Researcher: The target is the DUF6292 domain-containing protein from Pseudonocardiaceae, and the binder is a nanobody. Residues are numbered sequentially along each chain as shown.
Target sequence: MELEQHGPSARGLRHYVQLVREAMGLSGDSSCVQLEPPVNAYLALEGRLSSFPALDVALTWDEENGWALAVEARCCDDLLVLSYLDSGVLPPPRTVARFAAGMLEGTLHQHPEPPRFRSAGSADDLPRQLAAYA
Starting nanobody: QVKLEESGGGLVQAGGSLRLSCAASGRTFGLSVAGWFRQTPGKERELVAAITLSSGTAHYADSVKGRFTISRDNAKSTVYLQMNSLKPEDTAVYYCAAGRRGGVKNYWGPGTQVTVSS

Folding the sequences together gives this model.
Amino acid sequence: MELEQHGPSARGLRHYVQLVREAMGLSGDSSCVQLEPPVNAYLALEGRLSSFPALDVALTWDEENGWALAVEARCCDDLLVLSYLDSGVLPPPRTVARFAAGMLEGTLHQHPEPPRFRSAGSADDLPRQLAAYA
Amino acid sequence: QVKLEESGGGLVQAGGSLRLSCAASGRTFGLSVAGWFRQTPGKERELVAAITLSSGTAHYADSVKGRFTISRDNAKSTVYLQMNSLKPEDTAVYYCAAGRRGGVKNYWGPGTQVTVSS
């Protein structure tokens, strides 16, 4: 997607990520949105995997693959994806929160293969769906 | 493109050792993190060990701490997993994975079988 910095789709994405953050009970400075294609977002989690308690955990979102849970070997740049959420590119915020909680508890199966819901150049209605969150 | 290839798998008796290698080729510039995953039949693929390629800082699953060592040789674009004191429950297909700096996607190798007999 090509998004304008202050357009309704960009505002919508920021608000959608805020709703996910709030569904997880996280602080306002835990997230970041990048509008350069492929459009993406990052959300730092406070919880830890019981199997790797020394690794930081994050949720990532991108316009092609949707949400993923990843571990950080170093702050925010060095991610290794453990699982994608296979619920479309823009699932409800509570669905993302349940996915993150289940992964941290170890109750969910991992899907480390990207689902490839769309390509960044697709002519579809994702910009409209994002604008509805504005 | 990055291509990852594992080697060093095989059959070993319990208490034995194996060393896995993961060689990266192609556009390896910017790879920043690597890890080993394993998968047993009927179970999920799980992270076993991870390493930051610049610093060599390593992380391990509790089930392998003290027995497995991840390391890297950046000059050869290769990551290793030294597996000591192997147990039958370590039997799995072992997959190498790598992440690029700023990326949100893993590159994967095809996997190598490790079988630990009792």
Nobody has measured binding here; the structures and the effects of every edit are computed by a structure prediction model.

Researcher: Take S32A. S32 lies in CDR1, where it hydrogen-bonds to the target's D78 and rests against it. What does alanine do?

Modeller: Predicted affinity stays about level, so the running best keeps S32. A32 still touches D78 but has no hydroxyl to bond with. Nearby, the binder's R101 forms a salt bridge with D78, which may make up for the loss.

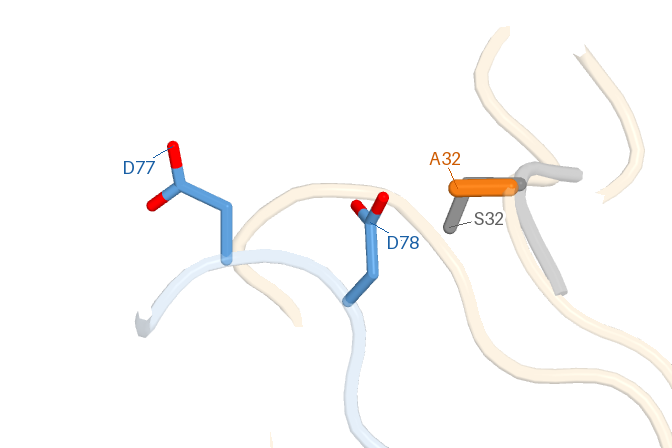
S32A, with the old side chain in gray, the new one in orange, and the target's D77 and D78 in blue. These views use one predicted model apiece and draw its polar contacts as dashes; some don't hold up in repeat predictions, and the text doesn't count them.

Researcher: Now N106S, in CDR3. N106 lies against the target's L80 and V81, and its side chain hydrogen-bonds to the backbone of V81.

Modeller: The modelled interaction gets much weaker, and N106 stays. The model no longer places residue 106 with any confidence. Serine is also polar but shorter, so it probably can't replace both the contact and the hydrogen bond.

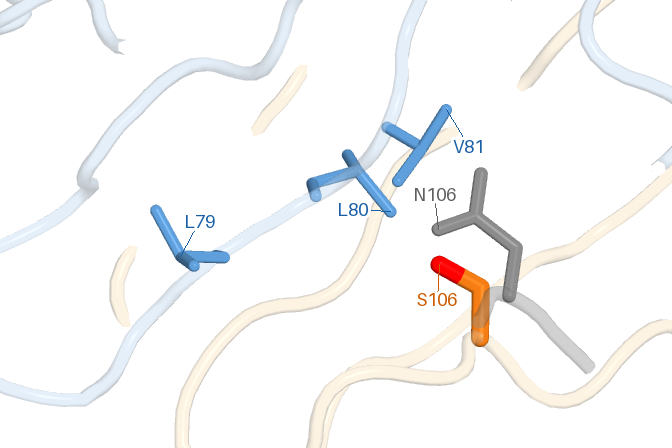
N106S beside the target's L79, L80 and V81.

Researcher: The V104L/K105R variant changes two CDR3 neighbours. V104 makes only slight contact with the target's D62, V81 and Y84, while K105 sits near R116, another positive charge. How does the pair fare?

Modeller: Predicted affinity rises sharply, and both replacements carry forward. L104 now lies against the target's N40 and T60, and R105 forms a salt bridge with E64. A larger greasy side chain and a well-paired charge could each help, but this variant can't divide the credit.

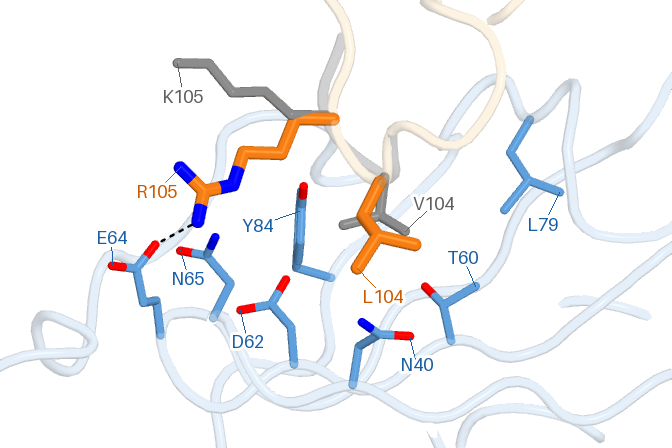
V104L/K105R, with the target's N40, T60, D62, E64, N65, L79 and Y84.

Researcher: What about V33N in CDR1? V33 sits against the target's D78 and L80.

Modeller: That variant is predicted to bind far more weakly than the running best, which keeps V33. N33 gains a side-chain hydrogen bond to the backbone of D78 but loses its contact with L80. A polar side chain is likely a poor partner for that leucine, and the new bond doesn't compensate.

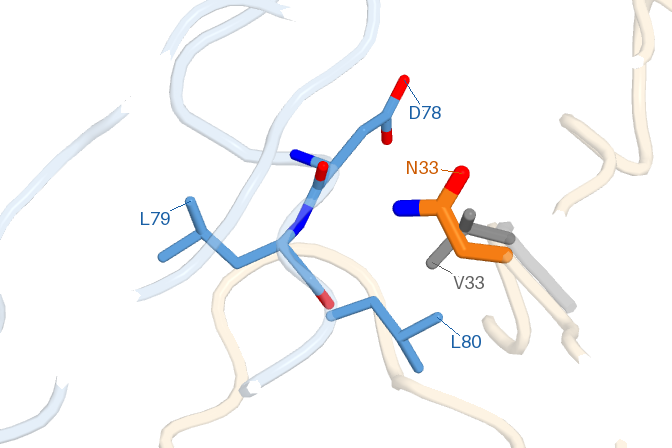
V33N near the target's D78, L79 and L80.

Researcher: L104I swaps one aliphatic side chain for another of the same size. L104 currently touches the target's N40 and T60.

Modeller: There is next to no change in predicted affinity, and L104 remains. I104 keeps both contacts and adds D62. The two side chains are equally greasy, which probably explains the tie.

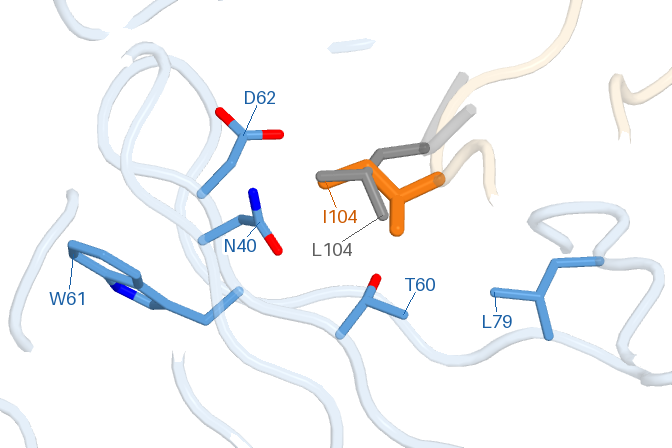
L104I, with the target's N40, T60, W61, D62 and L79.

Researcher: Consider G103P, also in CDR3. G103 has only a glancing contact with the target's L79.

Modeller: The modelled interaction gets weaker, so G103 stays. P103 gains a contact with the target's P38, and L104 gains a backbone hydrogen bond to Y84. In exchange, L104 leaves N40 and S32 loses its hydrogen bond to D78. Proline is stiffer than glycine, and the loop may not accommodate it well.

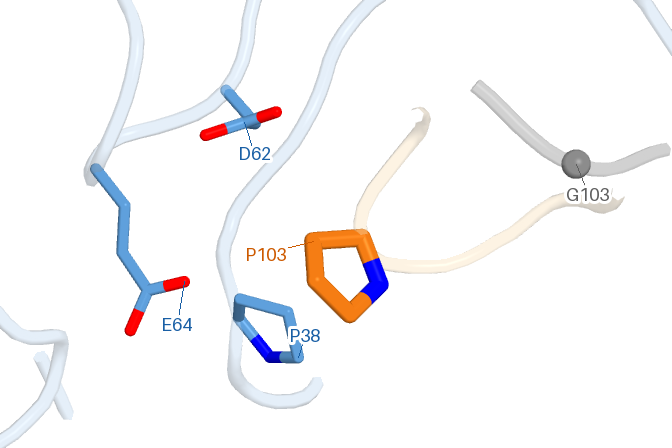
G103P, with the old binder laid onto the new pose and the target's P38, D62 and E64 shown.

Researcher: And R100N? R100 is a CDR3 residue that just reaches the target's D77.

Modeller: Here predicted affinity rises, and N100 joins the running best. Residue 100 now shares a backbone-to-backbone hydrogen bond with the target's L79, and S32 gains a backbone hydrogen bond to D78. A shorter, uncharged side chain may let the loop sit closer to that strand.

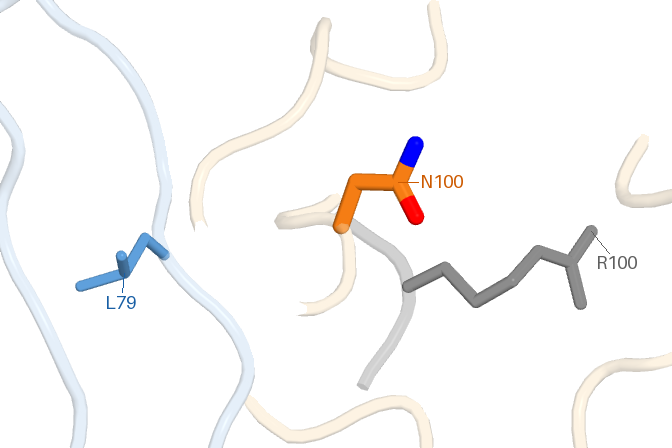
R100N beside the target's L79.

Researcher: One position earlier is G99N. G99 lightly brushes the target's D78, L79 and L80.

Modeller: The modelled interaction strengthens again, and N99 is kept. Its side chain hydrogen-bonds to the backbone of L79, something glycine has no side chain to do. Elsewhere, V33 gains contact with A73, and the framework residue E44 trades a hydrogen bond to H111 for one to H109.

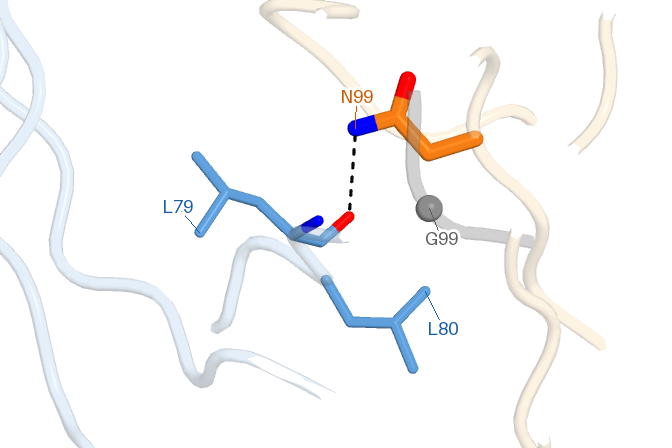
G99N with the target's L79 and L80.

Researcher: The S32P/L104Y variant alters two loops. S32 hydrogen-bonds to the target's D78. L104 lies against N40 and D62, and its backbone hydrogen-bonds to Y84.

Modeller: Predicted affinity falls steeply, and neither replacement is kept. P32 touches D78 without the hydrogen bond. Y104 reaches N40, T60 and L79 but loses the bond to Y84. The binder's E44 and R45 also lose hydrogen bonds to Q110. Proline can't supply serine's hydroxyl and tyrosine is much bulkier than leucine, but the variant doesn't show which matters more.

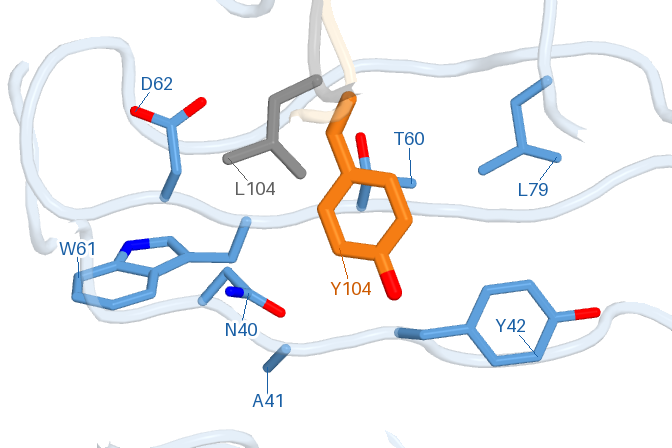
The L104Y part of S32P/L104Y, with the target's N40, A41, Y42, T60, W61, D62 and L79.

Researcher: N106H returns to the asparagine that touches the target's L80 and V81 and hydrogen-bonds to V81's backbone.

Modeller: The modelled interaction is much weaker, so the asparagine stays. As with serine, the model finds no placement it trusts for this residue. Histidine is polar but larger, and serine is smaller, so the site seems to suit asparagine's size.

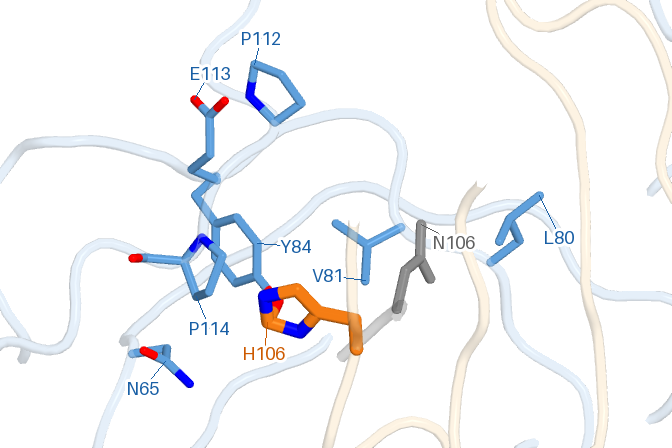
N106H, with the target's N65, L80, V81, Y84, P112, E113 and P114.

Researcher: Next to consider is A34P/T52N. A34, in CDR1, only just meets the target's L80; T52, in CDR2, lies against R74.

Modeller: This variant does far worse than the running best on predicted affinity, and both original residues stay. P34 has no lasting contact with the target, and N52 moves to A73. V33 loses both D78 and L80. Rigid proline beside V33 could be disturbing it, but with two edits made together that remains a guess.

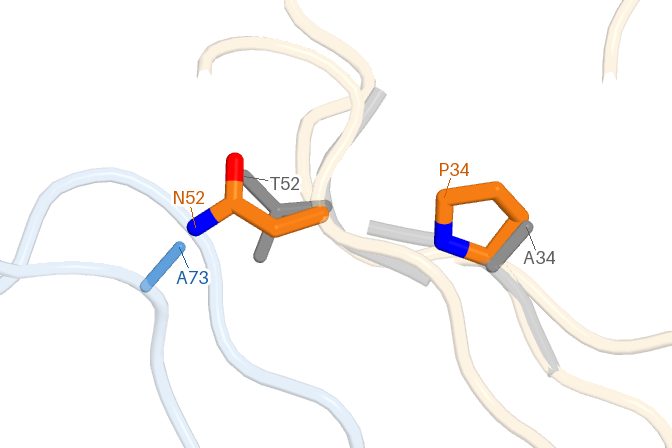
A34P/T52N, with the old binder laid onto the new pose and the target's A73 shown.

Researcher: G103D puts a negative charge where G103 makes its slight contact with L79.

Modeller: Predicted affinity drops a long way, and glycine stays. D103 settles on nothing in the target, while N106 loses L80 and E44 loses its hydrogen bond to Q110's backbone. The contacts don't fully explain so large a drop; a bulkier, charged side chain may simply not suit this spot.

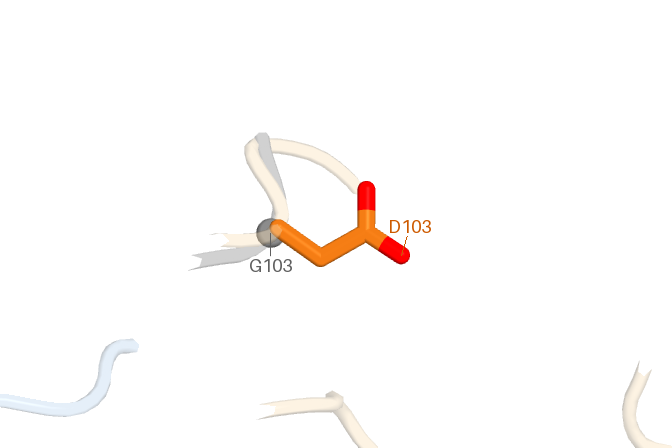
G103D, where no target residue is close enough to be drawn.

Researcher: S32M, then. S32 still has its hydrogen bond to the target's D78.

Modeller: The modelled interaction weakens greatly, and S32 stays. M32 touches D78 but can't keep the hydrogen bond, and N106 loses its contact with L80. Alanine also gave up that bond at little cost, though in the starting design, so methionine's bulk is the likelier problem.

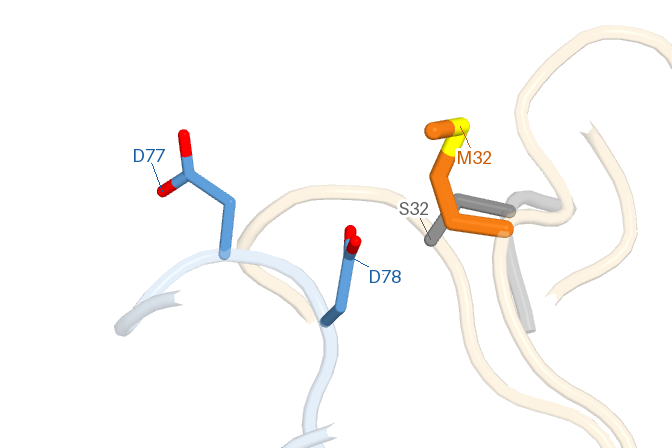
S32M near the target's D77 and D78.

Researcher: What happens with G35R, in CDR1? G35 comes only marginally close to the target's L80.

Modeller: A steep fall in predicted affinity, so G35 stays. The model has no reliable position for R35. A long, charged side chain is probably hard to fit where glycine sits near a leucine.

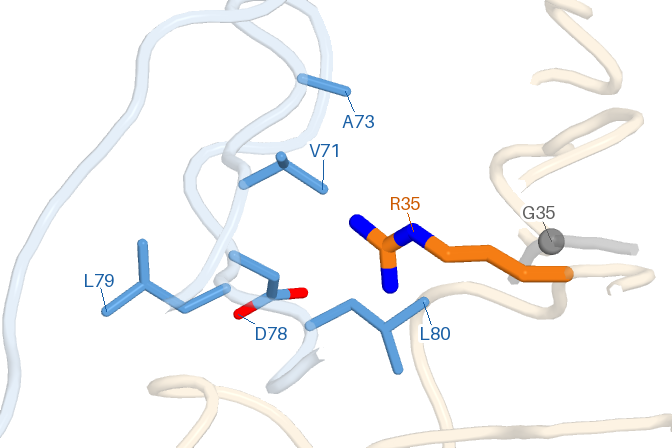
G35R, with the target's V71, A73, D78, L79 and L80.

Researcher: V33M keeps residue 33 greasy but makes it longer. V33 now touches the target's A73, D78 and L80.

Modeller: Predicted affinity falls, though less than with asparagine, and valine stays. M33 reaches L55, D78, L79 and L80 but leaves A73, while E44 loses its hydrogen bonds to H109 and Q110. More contact at this position doesn't help overall; the extra length may be pushing neighbours out of place.

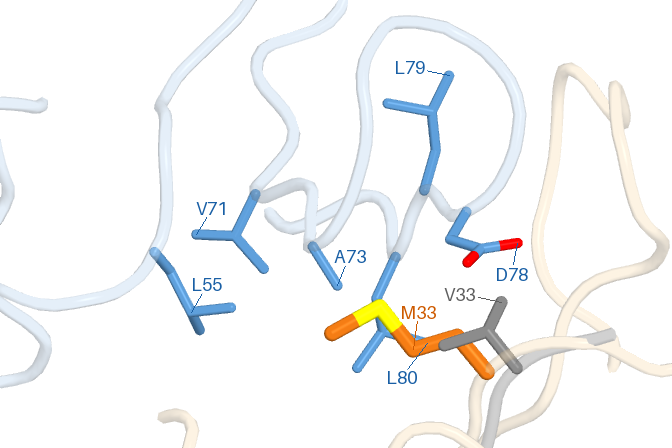
V33M among the target's L55, V71, A73, D78, L79 and L80.

Researcher: N99V/L104M changes both ends of a CDR3 stretch. N99 hydrogen-bonds to L79's backbone; L104 touches N40 and D62 and has its backbone bond to Y84.

Modeller: The modelled interaction becomes far weaker, and neither replacement is kept. V99 lies against L79 and L80 but can't make the side-chain hydrogen bond. M104 touches N40 and T60, without the bond to Y84. Losing asparagine's polar group is a plausible cause, but the two edits can't be separated.

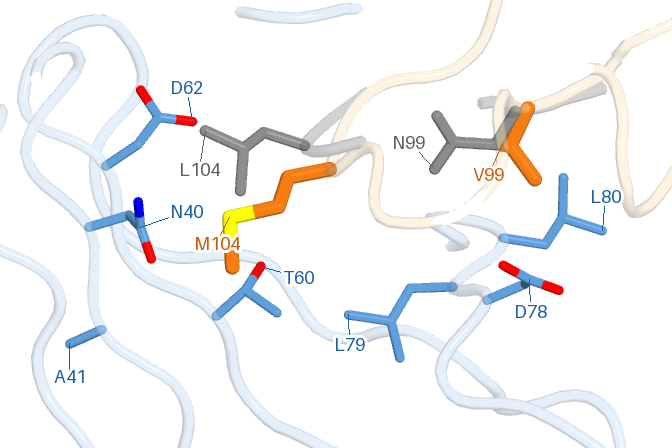
N99V/L104M, with the target's N40, A41, T60, D62, D78, L79 and L80.

Researcher: Which design stands as the overall best?

Modeller: The one carrying V104L/K105R, R100N and G99N, with a much higher predicted affinity than the start.
Best design: QVKLEESGGGLVQAGGSLRLSCAASGRTFGLSVAGWFRQTPGKERELVAAITLSSGTAHYADSVKGRFTISRDNAKSTVYLQMNSLKPEDTAVYYCAANNRGGLRNYWGPGTQVTVSS

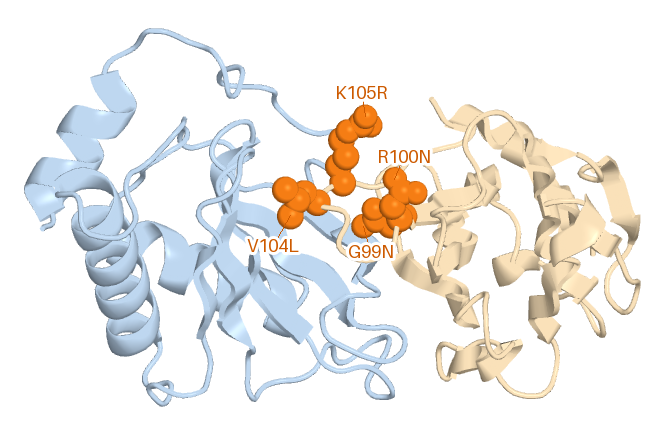
The whole complex, with the target in pale blue, the binder in pale orange, and the side chains that differ from the start as orange spheres.

Researcher: So what does this target want from a binder?

Modeller: The predictions favor a CDR3 that runs along the target's L79 to V81 strand and meets its exposed backbone. Asparagine at 106 looks essential, since both serine and histidine fail there. Asparagine is also favored at 99 over glycine, and at 100 over arginine. Valine at 99 was tried only alongside L104M, so its own effect is unknown.

Researcher: And the greasy and charged positions?

Modeller: Position 104 favors leucine or isoleucine near N40; tyrosine and methionine appear only in losing pairs, so the case against them is weaker. Arginine at 105 can pair with E64, but its gain came together with L104. At 33, compact valine suits the patch around L80 better than polar asparagine or longer methionine.

Researcher: What should be avoided?

Modeller: Bulk at 32, beside D78, where serine or alanine is predicted to serve; and any side chain tried so far at glycines 35 and 103. Changes at 34 and 52 look risky, though they were tested only together. The framework's E44 and R45, near H109 and Q110, and L47 and H59, near F52, were never varied, so keeping them is the cautious choice.